# Fitting a helical minibinder to an ABM domain-containing protein

How do you cover a patch of leucines and valines while also accommodating the glutamines, glutamates and arginine around it? That is the problem posed by this site on an ABM domain-containing protein from Eubacteriales. A 68-residue minibinder meets it with two helices.

Target sequence: MIIAITSFKTKPGQRSEFVELAQDCIKGTHAEKGNVMYEALLAPEDENTVFYIEQWENLETAVAHLQAPHYLAFSQKSVELRVGEPKVELFNAEKLTPEDFRKIFDNIPKTK

Starting binder: SEATKKLEAKIERLIAATPEQLPDAIKKFKEAKENGDEDAARENRQKIHALKDRIAIFAMLLEINEQQ

Co-folded model of the target and the binder:
């Protein structure tokens, strides 16, 4: 699965408007095939920071998202509300199960 | 894998095709500035930045796909 973490810095006093502008994109994204999670998160210590946390079933669905009309509209309109470029981090990841954690723990060498 | 190669080709086409929109957006931005059309200038400037952001993300996705 693909995990994306994107941080935006907003202009002073623009975070609420940025989040409001994002609502159509969030709603449209939840309807996309392969979207597992797509949420905007607010940093309480920094009133000009917005994070997006995304989960996609696979690369194909993540690529399709970048072509969606609701994404394209948000990506353009948000430029006036932000400072600089978004910081994007992408991960190809597997969700660990309780069994996976057990196997990791059981294979830790004993000290002394 | 066959699926990995198909997706690679799709991402490469998107990386090649997305910059093709830049010359038109730049032209429209310049024309809007010359005509004093501030709304059109803003819209095309926003489009230029959004296109650049998308190209960068496609490049990251291509690298992830190549590692599969």
């Amino acid at each position: 699965m693909i995990i994306a973490i994107t941080s935006f810095k907003t202009k002073p006093g623009q975070r609420s408007e940025f989040v409001e502008l994002a609502q159509d994109c969030i709603k449209g994204t939840h309807a996309e095939k392969g979207n597992v999670m797509y949420e905007a998160l607010l940093a309480p210590e920094d009133e000009n920071t917005v994070f997006y946390i995304e989960q996609w079933e696979n690369l194909e669905t993540a690529v399709a998202h970048l072509q969606a009309p609701h994404y394209l509209a948000f990506s353009q309109k948000s430029v006036e509300l932000r400072v600089g470029e978004p910081k994007v981090e992408l991960f190809n990841a597997e969700k660990l199960t309780p069994e996976d954690f057990r196997k990791i723990f059981d294979n830790i060498p004993k000290t002394k | 894998s066959e699926a990995t190669k198909k997706l690679e080709a799709k991402i490469e086409r998107l990386i090649a095709a997305t910059p093709e929109q830049l010359p038109d957006a730049i032209k429209k931005f310049k024309e809007a500035k010359e005509n004093g059309d501030e709304d059109a200038a803003r819209e095309n400037r926003q489009k230029i930045h959004a296109l650049k952001d998308r190209i960068a993300i496609f490049a990251m996705l291509l690298e992830i796909n190549e590692q599969q």

All structures and binding effects here are computed estimates that would need confirming by experiment. Each round makes substitutions in the incumbent, the best binder so far.

## Round 1: Asp53Tyr

Asp53, on the binder's second helix, forms a salt bridge with target Arg82, touches Pro86 and lies near the like charge of Glu85. Asp53Tyr is likely a setback for predicted binding. The variant cannot be placed reliably, but losing the salt bridge plausibly costs more than relieving the repulsion gains.

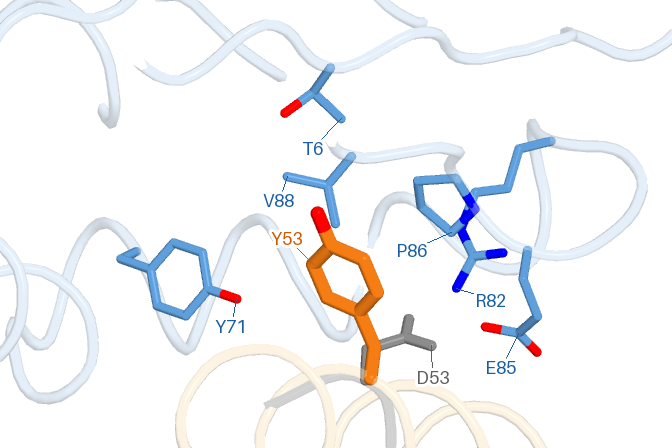
Asp53Tyr near target Arg82, Glu85 and Pro86, with the old side chain gray, the new one orange and target residues blue. In every panel, a dashed line is a polar contact in that particular model; the description keeps to bonds found in a majority of the models.

## Round 2: Ile57Glu

One turn along, binder Ile57 rests against target Leu66 and Val88. With Ile57Glu, predicted binding moves downward. Glutamate keeps the Leu66 contact and hydrogen-bonds to target Tyr71, but leaves Val88, while binder Arg54 loses its hydrogen bond to the target backbone. The new bond probably cannot repay these losses and the cost of putting charge in a greasy spot.

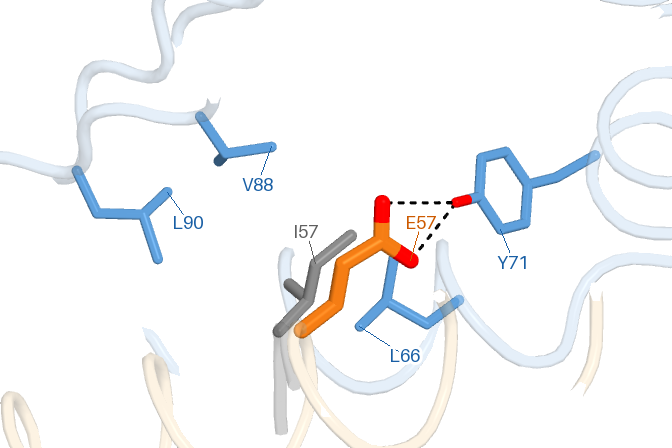
Ile57Glu with target Leu66, Tyr71 and Val88.

## Round 3: Ile57Tyr + Phe58Trp + Leu61Phe

These second-helix positions together cover target Val63, Leu66, Val88 and Leu90. Enlarging all three lowers predicted affinity relative to the incumbent. No dependable pose emerges. Crowding is a reasonable guess, though no single substitution can be blamed.

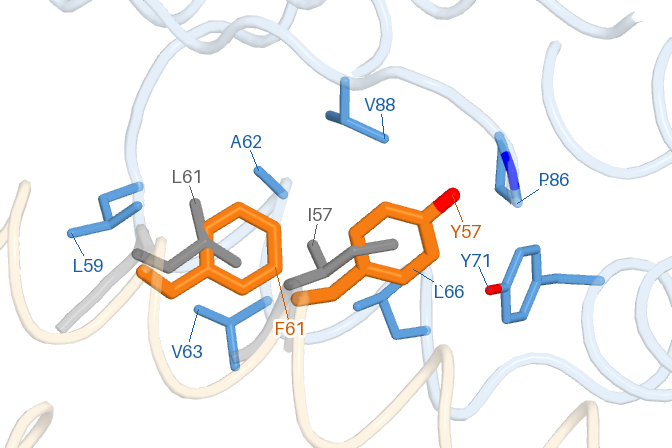
Leu61Phe and Ile57Tyr with target Val63, Leu66, Tyr71 and Val88.

## Round 4: Asp53Gln

A neutral amide replaces the binder carboxylate that pairs with target Arg82. Benchmarked against the incumbent, Asp53Gln ranks lower for predicted binding. Its placement is uncertain, but two quite different neutral replacements have now lost ground, suggesting that the charge matters.

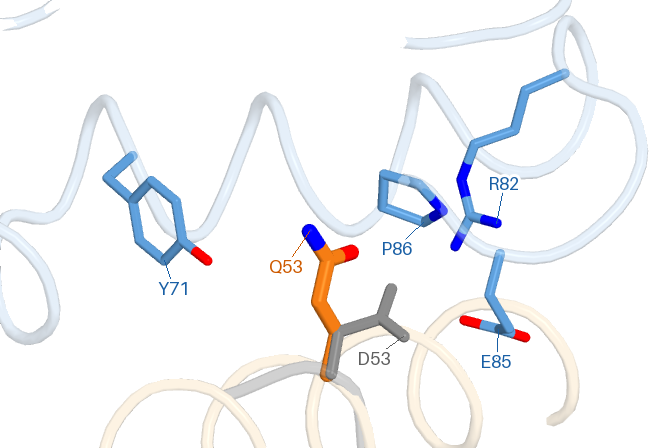
Asp53Gln beside target Arg82, Glu85 and Pro86.

## Round 5: Arg54Met

Binder Arg54 hydrogen-bonds to the backbone of target Leu66 and lies against Tyr71 and Leu72. Arg54Met is predicted to be a large setback. There is no trustworthy pose to inspect, but a flexible chain without the charged, polar tip appears insufficient.

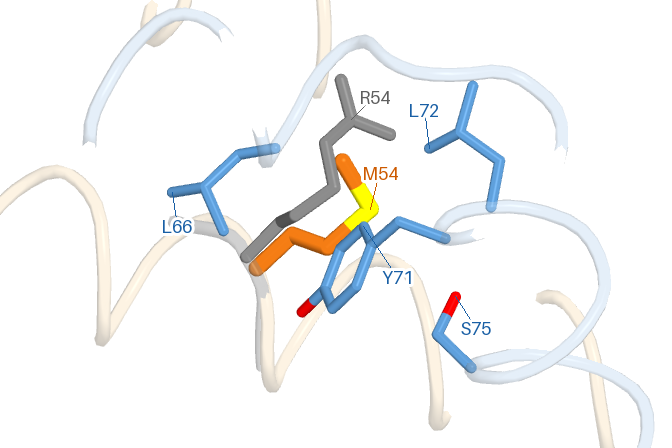
Arg54Met with target Leu66, Tyr71 and Leu72.

## Round 6: Ile57Leu

This substitution moves a methyl branch in the side chain covering target Leu66 and Val88. The predicted direction for binding is upward, and Ile57Leu joins the incumbent. Leucine touches the same residues, so the contacts do not explain the gain. Its greater preference for helices may contribute.

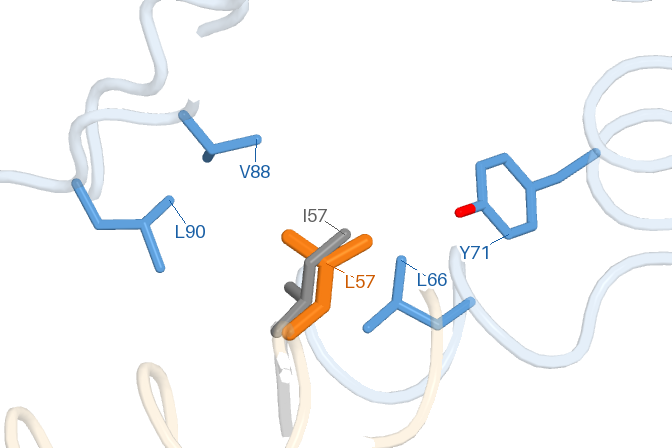
Ile57Leu with target Leu66 and Val88.

## Round 7: Leu14His

Consider Leu14His, at a first-helix position that leans on target Gln67. Computed affinity drops sharply. Histidine keeps that contact and even adds a hydrogen bond to Gln67, so the contacts alone do not account for the drop. Perhaps shielding the polar ring from water costs more than the bond returns.

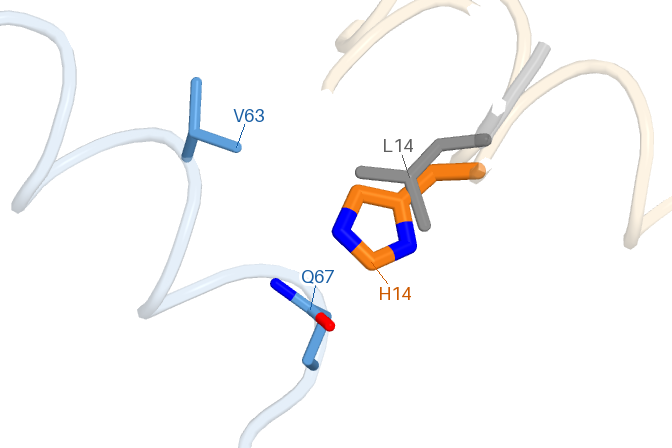
Leu14His near target Val63 and Gln67.

## Round 8: Ala32Gly

Ala32, in the binder's first helix, makes no lasting contact with the target. Against the incumbent, Ala32Gly ranks higher for predicted binding and is carried forward. Glycine makes no lasting contact either, and it usually destabilizes helices, so the gain is unexplained.

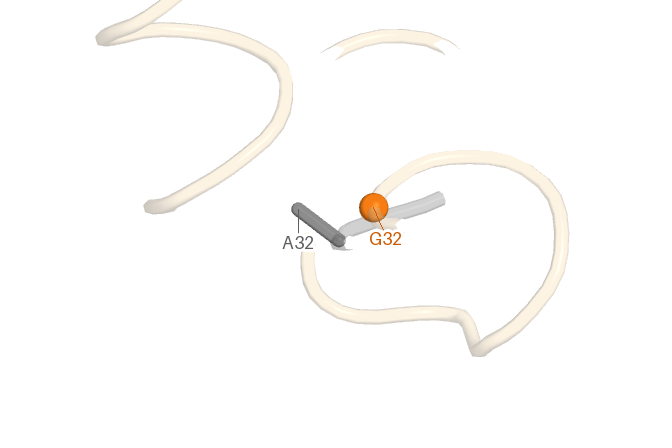
Ala32Gly, with no target residue close enough to draw.

## Round 9: Asp24Gly

Binder Asp24 is another first-helix residue without a steady target partner. Asp24Gly is likely a wash for predicted binding and is not kept. Glycine gains no partner, and a salt bridge from binder Lys52 to target Glu85 disappears at no evident cost.

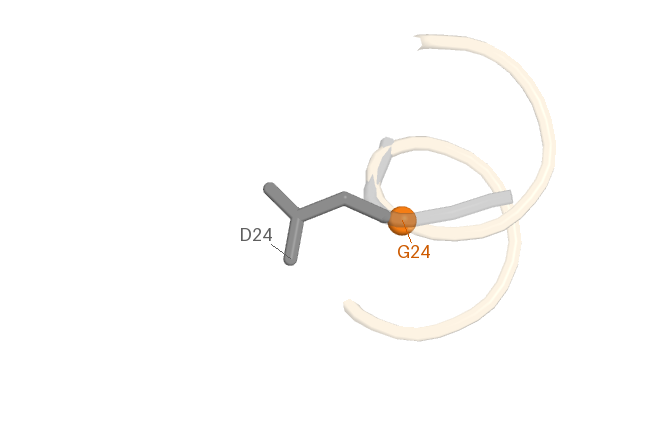
Asp24Gly, with no target residue within drawing range.

## Round 10: Arg54Tyr

An aromatic ring replaces the arginine that reaches the backbone of target Leu66. Predicted binding heads steeply downward. The complex cannot be modelled with confidence, but tyrosine, like methionine, lacks a positive charge, which may be the shared problem.

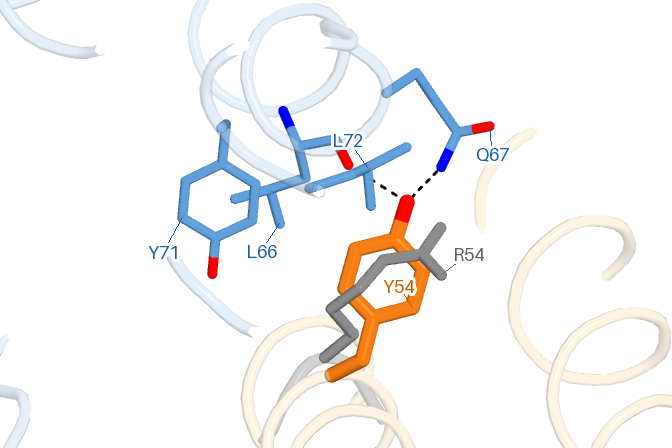
Arg54Tyr with target Leu66, Gln67, Tyr71 and Leu72.

## Round 11: Arg45Tyr

Consider Arg45Tyr, which removes a second-helix salt bridge to target Glu80. Expected affinity is neither raised nor lowered, so the incumbent stays. Tyrosine settles against target Val79, while binder Arg42 takes over the bridge to Glu80, probably compensating.

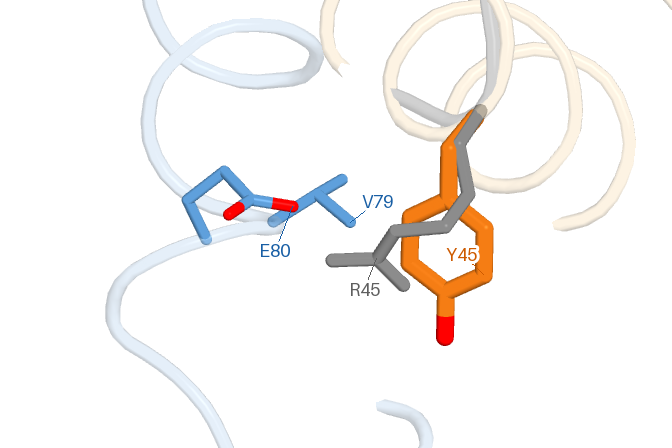
Arg45Tyr beside target Val79 and Glu80.

## Round 12: Leu7Ala + Glu43Ala + Leu61Tyr

Binder Leu7 contacts target Leu59 and Glu60, and binder Glu43 only grazes target Gln76. Binder Leu61 nestles among target Leu59, Ala62, Val63, Leu66 and Leu90. The triple variant ranks far below the incumbent for predicted binding and has no reliable pose. Trimming position 7 or forcing a phenol into the hydrophobic cluster could be responsible, but the effects cannot be separated.

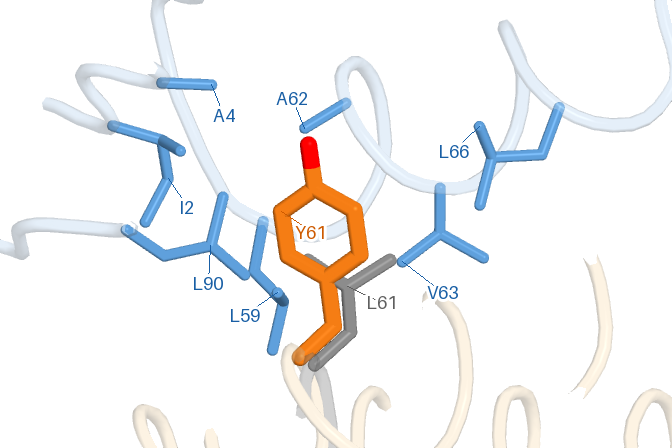
Leu61Tyr among target Leu59, Ala62, Val63, Leu66 and Leu90.

## Round 13: Leu7Lys

Here only the first-helix leucine touching target Leu59 and Glu60 changes. Leu7Lys is likely a major setback for computed binding. Lysine merely brushes Glu60, and binder Ile64 also loses contact with target Leu59. Uncovering that leucine seems to outweigh any attraction to the nearby acid.

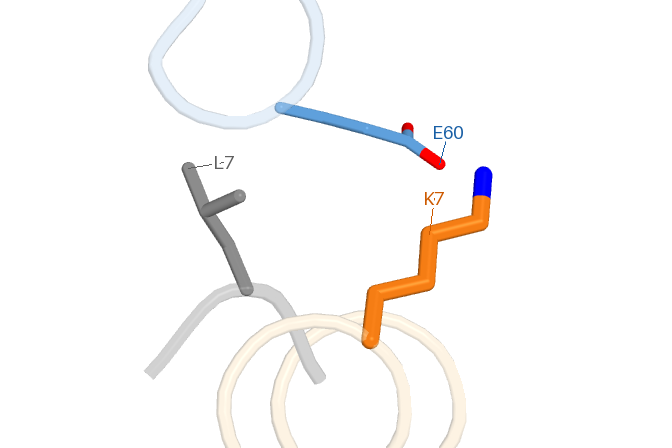
Leu7Lys near target Glu60, with the old binder laid onto the new pose.

## Round 14: Ile64Glu

Near the end of the second helix, binder Ile64 sits on target Leu59 and Leu90. Predicted binding shows no clear movement with Ile64Glu, which is not adopted. Glutamate retains both contacts and hydrogen-bonds to target Asn92. Its charge presumably stays more exposed here than at position 57.

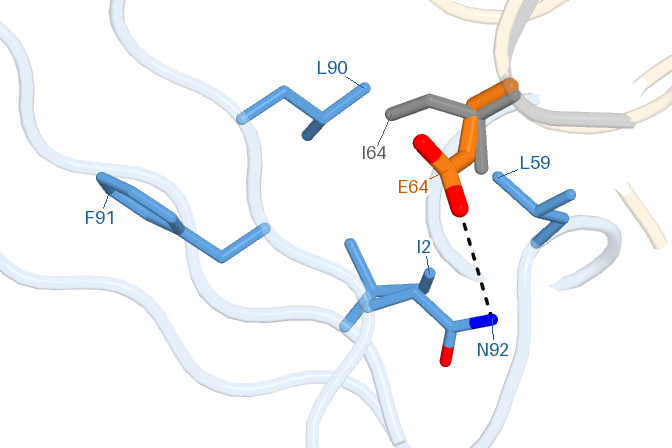
Ile64Glu with target Leu59, Leu90 and Asn92.

## Round 15: Pro19Lys + Leu51His + Leu57Ile

Binder Pro19 (first helix) and Leu51 (second helix) lack steady target contacts, while Leu57 covers target Leu66 and Val88. Together these substitutions raise predicted affinity, and all three enter the incumbent. Lys19 and His51 gain no steady partners, and the restored Ile57 keeps the same ones. Binder Ile64 now touches target Asn92, while binder Lys52 loses its bridge to target Glu85. A subtle adjustment of the helices is possible, but no one substitution can take the credit.

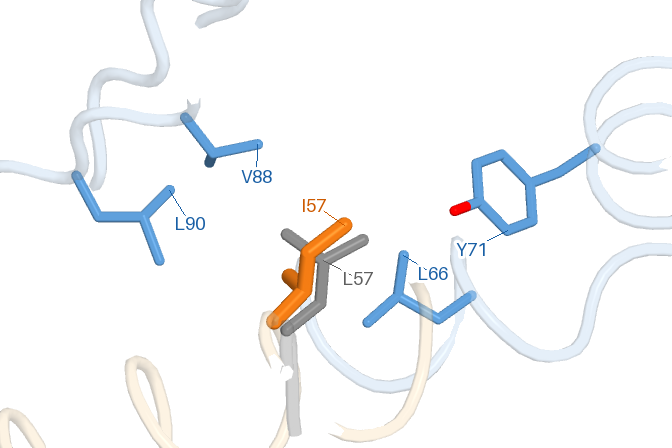
Leu57Ile with target Leu66 and Val88.

## Round 16: Lys47Leu

Lys47, on the binder's second helix, just skims target Gln76. Lys47Leu ranks about level with the incumbent for predicted binding and is left out. Leucine makes fuller contact with Gln76, but covering a polar side chain probably offers little reward.

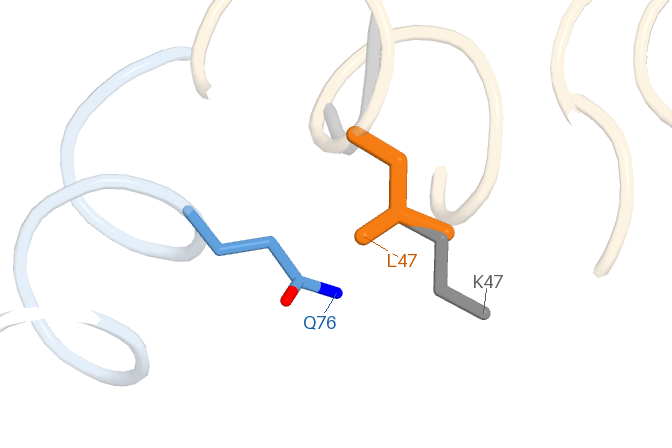
Lys47Leu beside target Gln76.

## Round 17: Arg54Lys

Lysine keeps the charge of the arginine that bonds to the target backbone and touches target Tyr71 and Leu72. Arg54Lys is predicted to be a wash, so arginine stays. Lysine lies against Leu66 and Leu72 without the hydrogen bond. Given the methionine and tyrosine results, positive charge on a long chain seems more important than that bond.

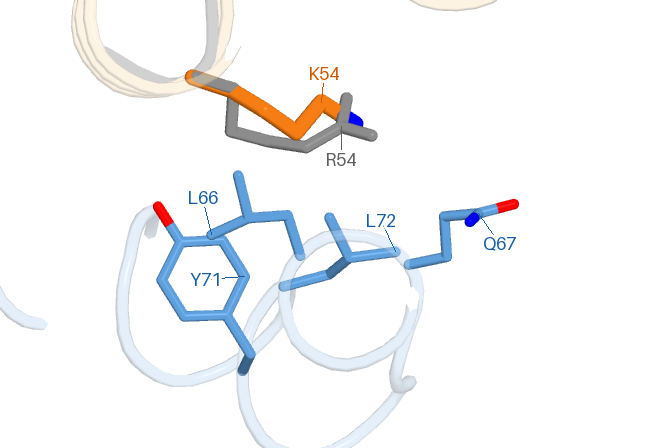
Arg54Lys with target Leu66, Tyr71 and Leu72.

## Round 18: Lys5Arg + Lys47Leu + Arg54Lys

The previous two substitutions, facing target Gln76 and the Leu66 region, join one at first-helix Lys5, which has no steady target contact. Predicted binding moves neither way, and the incumbent stands. Arg5 finds no partner, while Leu47 and Lys54 repeat the contacts they made separately, consistent with three tolerated changes.

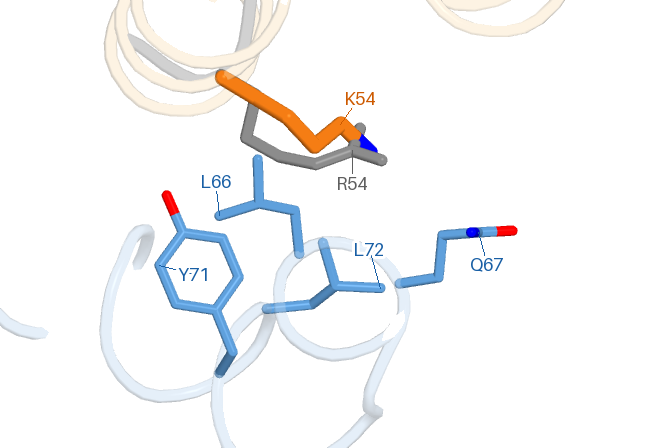
Arg54Lys in the triple variant, with target Leu66, Tyr71 and Leu72.

## What this target wants

The best design comes from round 15 and carries Pro19Lys + Ala32Gly + Leu51His relative to the start. Its predicted binding is far better and its interface is confidently modelled, yet none of these residues steadily touches the target, so direct contacts leave the gain unexplained.

Final binder: SEATKKLEAKIERLIAATKEQLPDAIKKFKEGKENGDEDAARENRQKIHAHKDRIAIFAMLLEINEQQ

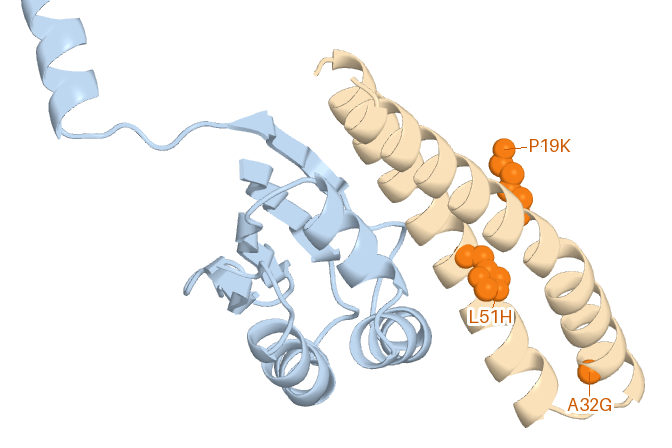
The final complex, with the target pale blue, the binder pale orange and the side chains that differ from the start as orange spheres.

The predictions favor a hydrophobic binder face over target Leu59, Val63, Leu66, Val88 and Leu90. That means leucine at binder positions 7 and 61 and isoleucine or leucine at 57, supported by Ile11, Phe58 and Met60, although only 7 and 57 are tested alone. They also favor binder Leu14 against target Gln67, an acid at binder position 53 facing target Arg82, and arginine or lysine at binder position 54.

Binder positions 45, 47 and 64 tolerate the replacements tried. The changes to avoid, by these predictions, are neutralizing 53 or 54, putting charged or polar groups at 7, 14 or 57, and loading the central patch with several larger aromatics at once.